Client: Which surface of the target does this nanobody cover?

Consultant: It covers a patch of TsaE, the bacterial tRNA threonylcarbamoyladenosine biosynthesis protein, where an acidic helical stretch bearing a tryptophan meets loops and a strand. All structures and binding effects here are model predictions, so experiments might show something different.

Client: The target sequence is: MKSYLATSEDTEQFGAKLWQVLPPKALVFLQGDLGAGKTTLVRGFLRAGGFSGAIKSPTYTLVEEYSIGTQKIFHFDLYRLSEPEELEWIGINDYFDQNSLCFIEWPTKGAGFLPMPDYEISLMNHGSGRQIIMQTLKNL

The starting binder, numbered sequentially rather than by an antibody scheme, is: QVQLQESGGGLVQAGGSLRLSCAASGNVSSIDAMGWYRQAPGKEREFVAGIFRSHTSYADSVKGRFTISRDNAKNTVYLQMNSLKPEDTAVYYCAALSLIFRKRYWGQGTQVTVSS

Call the best design so far the template. Is binding lower or higher after mutating the binder's glycine 50 to serine and isoleucine 51 to leucine?

Consultant: Lower, by prediction. Both CDR2 residues originally graze target Trp89. Ser50 rests against it and hydrogen-bonds to its backbone, while Leu51 makes no lasting contact. However, CDR3 loses contacts with target Ser82, Glu83 and Glu86, which may outweigh the gain.

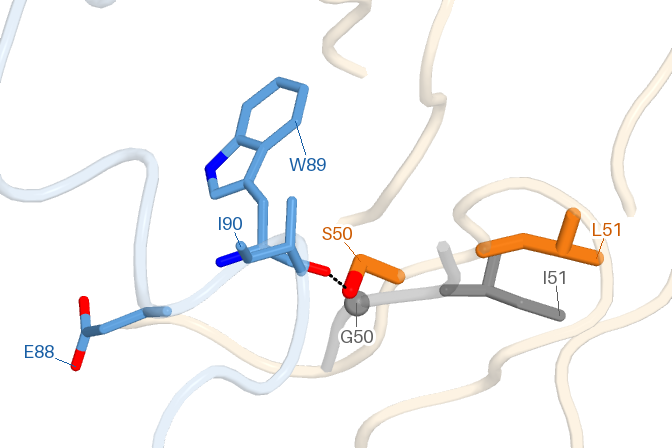
Glycine 50 to serine and isoleucine 51 to leucine near target Trp89, with old side chains gray, new ones orange and target residues blue. In every panel, a dashed line is a polar contact in that particular model; the text counts only contacts that most of the models share.

Client: What happens with serine 30 to isoleucine and arginine 102 to methionine?

Consultant: Binding probably stays level, so the template stands. Position 30 in CDR1 stays off the target. In CDR3, Met102 still lies against target Arg80 but loses hydrogen bonds to Arg80 and Ser82. Removing a positive charge near target Lys109 may compensate.

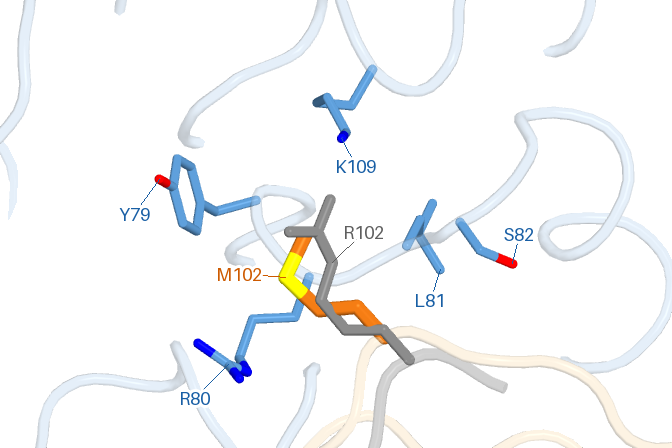
Arginine 102 to methionine, with target Arg80, Ser82 and Lys109.

Client: Does the variant with phenylalanine 52 to tyrosine and leucine 99 to glycine bind more tightly?

Consultant: No, predicted binding is far weaker, with no reliable placement of the binder. In the template, Phe52 nestles against target Leu62, Val63 and Ile90, and Leu99 also meets Leu62. Adding a hydroxyl and removing a side chain could disrupt this hydrophobic cluster.

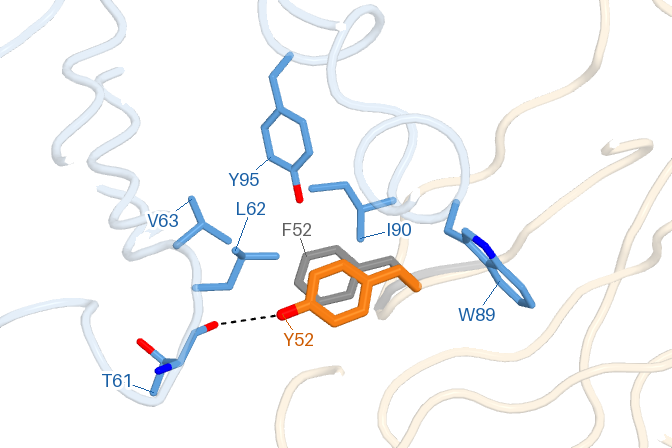
Phenylalanine 52 to tyrosine, with target Leu62, Val63 and Ile90.

Client: Tell me whether phenylalanine 52 to tryptophan with arginine 104 to glycine affects binding.

Consultant: It seems to: modelled binding weakens. Trp52 keeps the hydrophobic contacts and adds a hydrogen bond to target Tyr95. In CDR3, Gly104 bonds through its backbone to target Ser82 but gives up packing against Trp89 and salt bridges to Glu85 and Glu86, plausibly the greater loss.

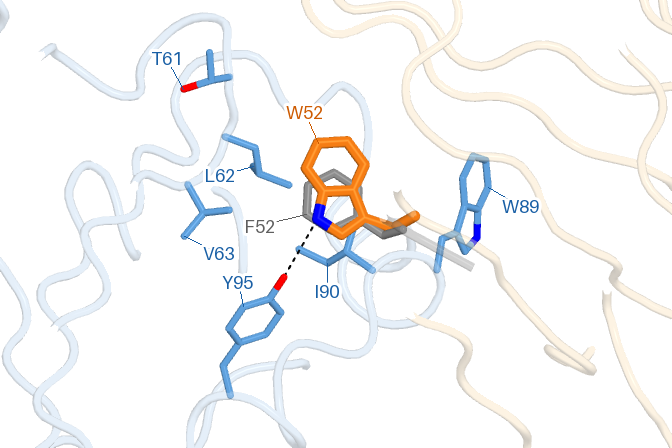
Phenylalanine 52 to tryptophan, with target Leu62, Ile90 and Tyr95.

Client: Which direction does binding move with glycine 50 to asparagine and leucine 99 to lysine?

Consultant: Sharply downward in the prediction, leaving no trustworthy arrangement to inspect. Asparagine might crowd target Trp89, and lysine would bring a charge beside the target's hydrophobic Leu62.

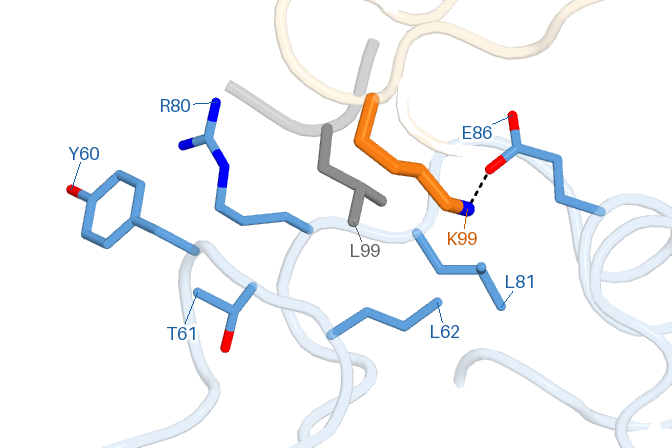
Leucine 99 to lysine, with target Leu62 and Arg80.

Client: Do glycine 50 to isoleucine and arginine 104 to asparagine strengthen or weaken the complex?

Consultant: They are expected to weaken it greatly, and the new contacts are uncertain. Branched isoleucine may not fit beside target Trp89, while neutral asparagine cannot replace arginine's salt bridges.

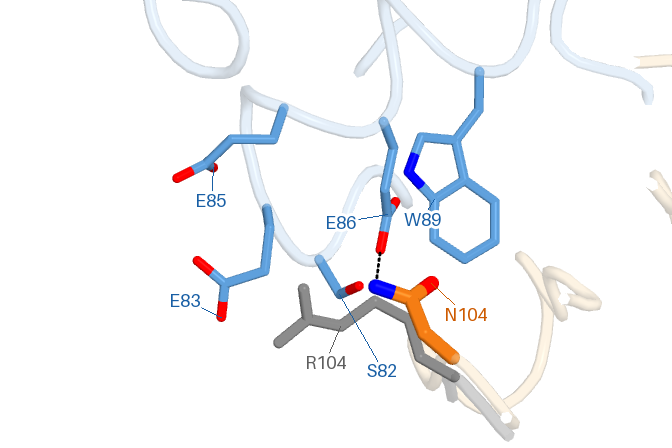
Arginine 104 to asparagine, with target Glu85, Glu86 and Trp89.

Client: Is binding lower or higher after glycine 50 to serine and arginine 104 to tyrosine?

Consultant: It is computed to be lower. Ser50 again bonds to the backbone of target Trp89, and Tyr104 trades the salt bridges for a hydrogen bond to target Glu86. Binder Phe47, Phe52 and Leu99 each lose a contact, suggesting a shifted fit.

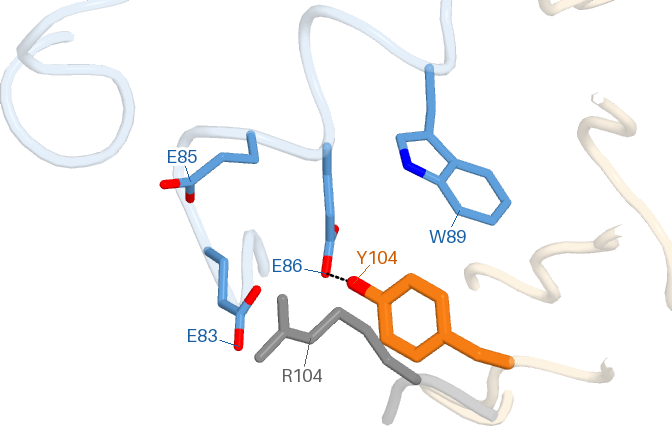
Arginine 104 to tyrosine, with target Glu85, Glu86 and Trp89.

Client: What happens when the binder carries arginine 53 to valine and isoleucine 100 to glutamine?

Consultant: Binding is predicted to deteriorate. Arg53 in CDR2 hydrogen-bonds to the target backbone at Thr61 and Val63, which valine's side chain cannot do. In CDR3, Gln100 keeps the backbone bond to target Arg80 but loses isoleucine's contact with Tyr60.

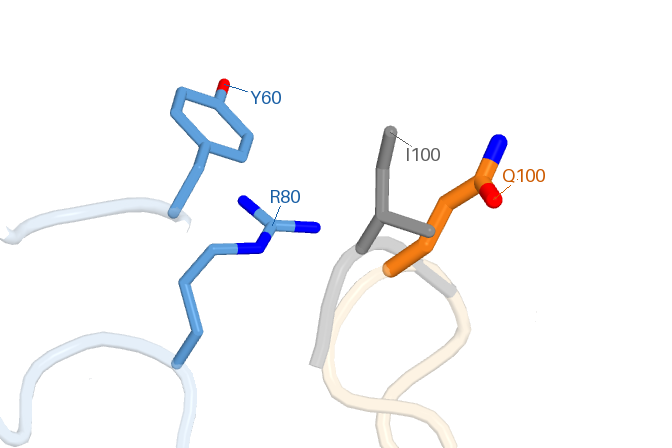
Isoleucine 100 to glutamine, with target Tyr60 and Arg80.

Client: Does the variant with methionine 34 to asparagine and histidine 55 to arginine bind more tightly?

Consultant: Yes, it is predicted to, and it becomes the template. Arg55 in CDR2 keeps histidine's packing against target Tyr95 and adds a hydrogen bond to it. Asn34 in CDR1 brushes target Trp89, where methionine had no stable contact. Arginine's reach may explain the gain, though neither mutation appears alone.

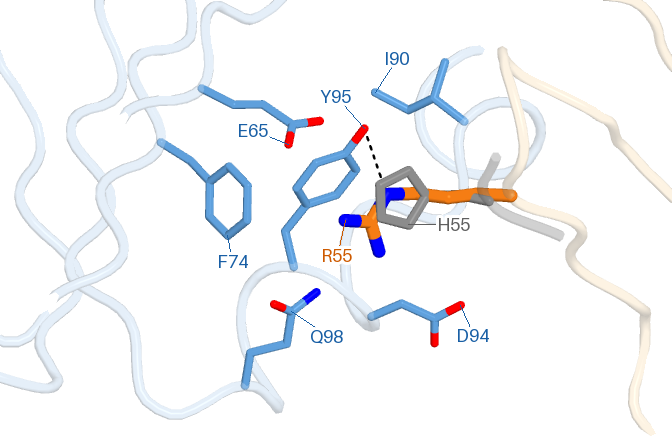
Histidine 55 to arginine, with target Glu65, Asp94 and Tyr95.

Client: Tell me whether isoleucine 100 to alanine with arginine 104 to threonine affects binding.

Consultant: It seems to: predicted binding improves, and both join the template. Ala100 keeps the backbone bond to target Arg80. Thr104 replaces a salt bridge to target Glu86 with hydrogen bonds to Ser82 and Glu86, still touching Trp89. A compact polar group can apparently serve here without a charge.

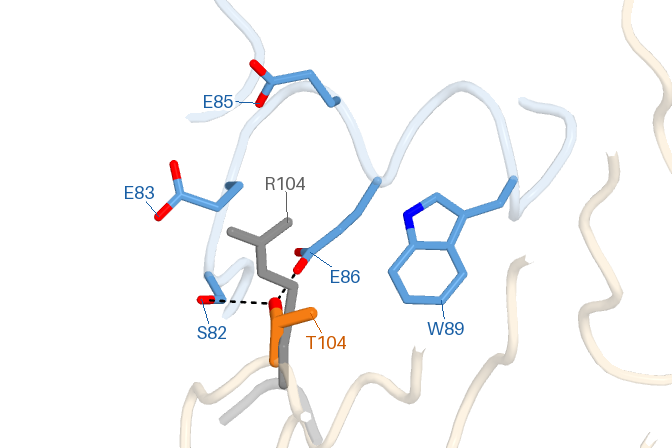
Arginine 104 to threonine, with target Ser82, Glu86 and Trp89.

Client: Which direction does binding move with asparagine 34 to serine and isoleucine 51 to valine?

Consultant: Downward, as modelled. Both positions only skim target Trp89 before and after, so the contacts don't explain the drop.

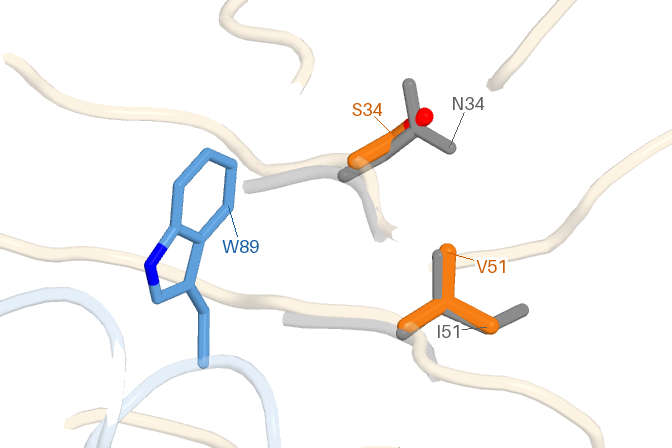
Asparagine 34 to serine and isoleucine 51 to valine, with target Trp89.

Client: Do glycine 50 to serine and arginine 102 to aspartate strengthen or weaken the complex?

Consultant: They weaken it severely in the prediction, and no dependable binding geometry emerges. Aspartate might seem suited to target Lys109, but it removes an arginine that lies against Tyr79 and Arg80 and bonds to Tyr79's backbone. Ser50, present in earlier losing variants, may also contribute.

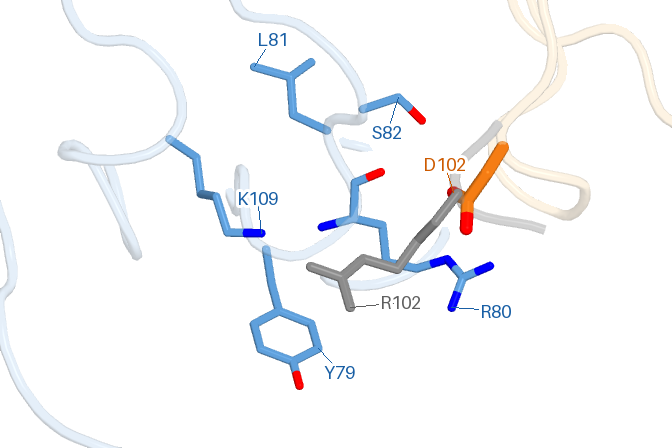
Arginine 102 to aspartate, with target Tyr79, Arg80 and Lys109.

Client: Is binding lower or higher after changing the binder's arginine 55 to tyrosine and alanine 95 to tyrosine?

Consultant: Much lower, by prediction, with the binder's position unresolved. Its small Ala95, at the base of CDR3, sits against target Trp89, where a large ring may not fit. Replacing Arg55 also puts the hydrogen bond to the target's Tyr95 at risk.

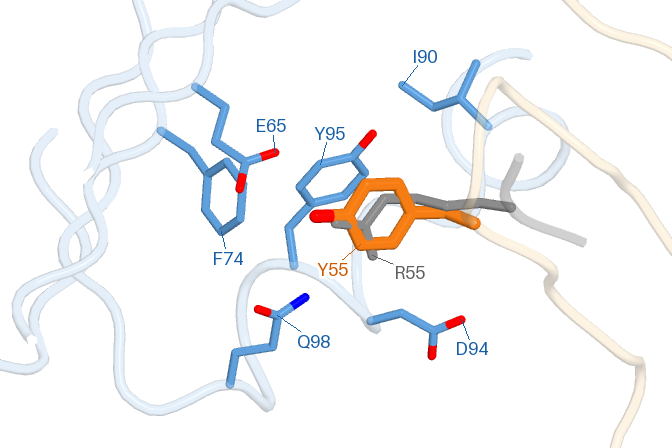
Arginine 55 to tyrosine, with target Glu65 and Tyr95.

Client: What happens with threonine 56 to phenylalanine and serine 57 to lysine?

Consultant: Binding is expected to deteriorate. Position 56 in CDR2 hardly reaches target Asp94 either way. Lys57 gains a salt bridge to Asp94 and touches target Gly91, but forfeits serine's hydrogen bonds to the target backbone at Glu88 and Trp89. Those may be worth more than the charge pair.

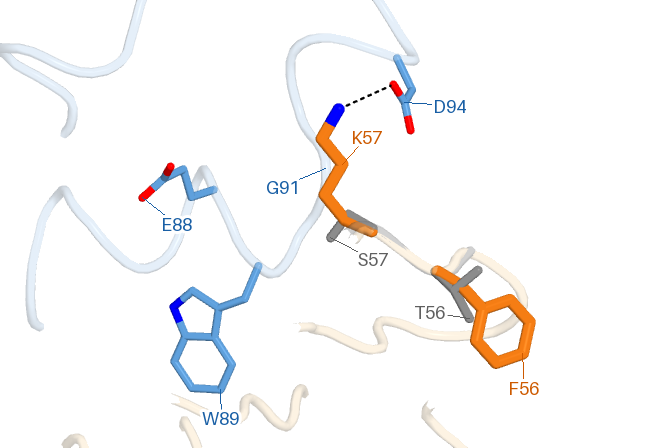
Threonine 56 to phenylalanine and serine 57 to lysine, with target Glu88, Trp89 and Asp94.

Client: Does the variant with asparagine 34 to leucine and arginine 53 to serine bind more tightly?

Consultant: No, computed binding is far weaker. Position 34 still only grazes target Trp89, while Ser53 loses the bonds to target Thr61 and Val63. Serine can donate a hydrogen bond but is probably too short to reach.

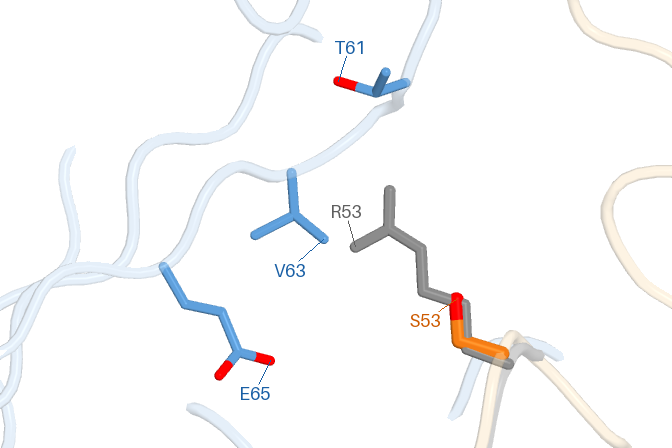
Arginine 53 to serine, with target Thr61 and Val63.

Client: Tell me whether glycine 35 to alanine with phenylalanine 101 to leucine affects binding.

Consultant: It seems to: modelled binding improves, and this becomes the template. Ala35 in CDR1 settles against target Trp89, which glycine scarcely reached, while position 101 in CDR3 stays at the fringe of target Arg80. The added methyl plausibly fills a small gap, though its effect isn't isolated.

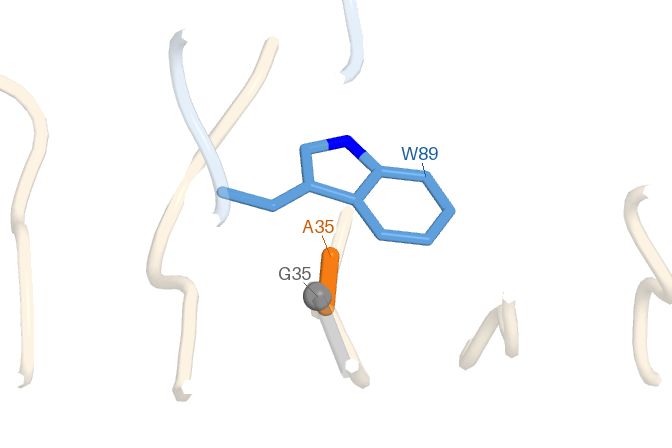
Glycine 35 to alanine, with target Trp89.

Client: Which direction does binding move with phenylalanine 52 to histidine and leucine 101 to arginine?

Consultant: Nowhere; predicted binding stays about flat, and the template is kept. His52 holds on to target Leu62 and Ile90 but not Val63, and binder Arg53 loses its bond to Thr61. Arg101 remains peripheral. The smaller ring seems tolerated in this pairing.

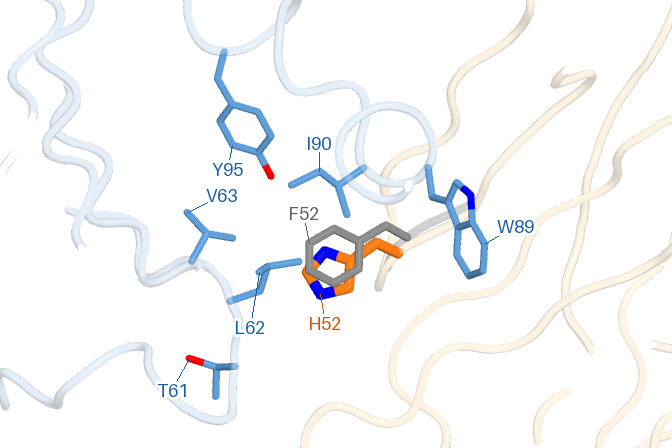
Phenylalanine 52 to histidine, with target Leu62, Val63 and Ile90.

Client: Which design comes out best overall?

Consultant: The one combining methionine 34 to asparagine, glycine 35 to alanine, histidine 55 to arginine, isoleucine 100 to alanine, phenylalanine 101 to leucine and arginine 104 to threonine. It is predicted to bind far better than the start, with a confidently modelled interface.

Its sequence is: QVQLQESGGGLVQAGGSLRLSCAASGNVSSIDANAWYRQAPGKEREFVAGIFRSRTSYADSVKGRFTISRDNAKNTVYLQMNSLKPEDTAVYYCAALSLALRKTYWGQGTQVTVSS

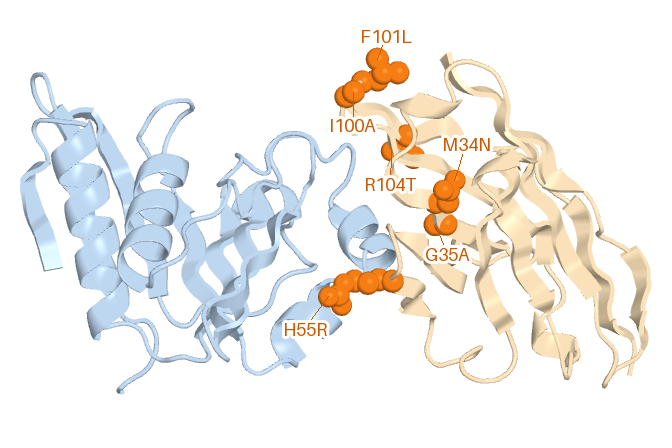
The final complex, with the target pale blue, the binder pale orange and side chains that differ from the start as orange spheres.

Client: What does this target want from a binder?

Consultant: The predictions favor a snug pocket around target Trp89, lined by the binder's aromatic framework residues Tyr37 and Phe47, small Ala35 and Ala95, Leu97 and Thr104, with glycine kept at 50. Next to it, a ring at binder position 52 and leucine at 99 cover the hydrophobic patch around target Leu62.

They also favor hydrogen bonds to the target's backbone, from long Arg53 and short Ser57. Binder Arg55 engages target Tyr95 and, in the final design, forms a salt bridge with Glu65, while binder Thr104 offers a small polar partner to Ser82 and Glu86.

They argue against enlarging binder positions 50 or 95, shortening 53, and placing glycine or lysine at 99, lysine at 57 or aspartate at 102. Because the mutations come in pairs, each of these preferences remains an inference.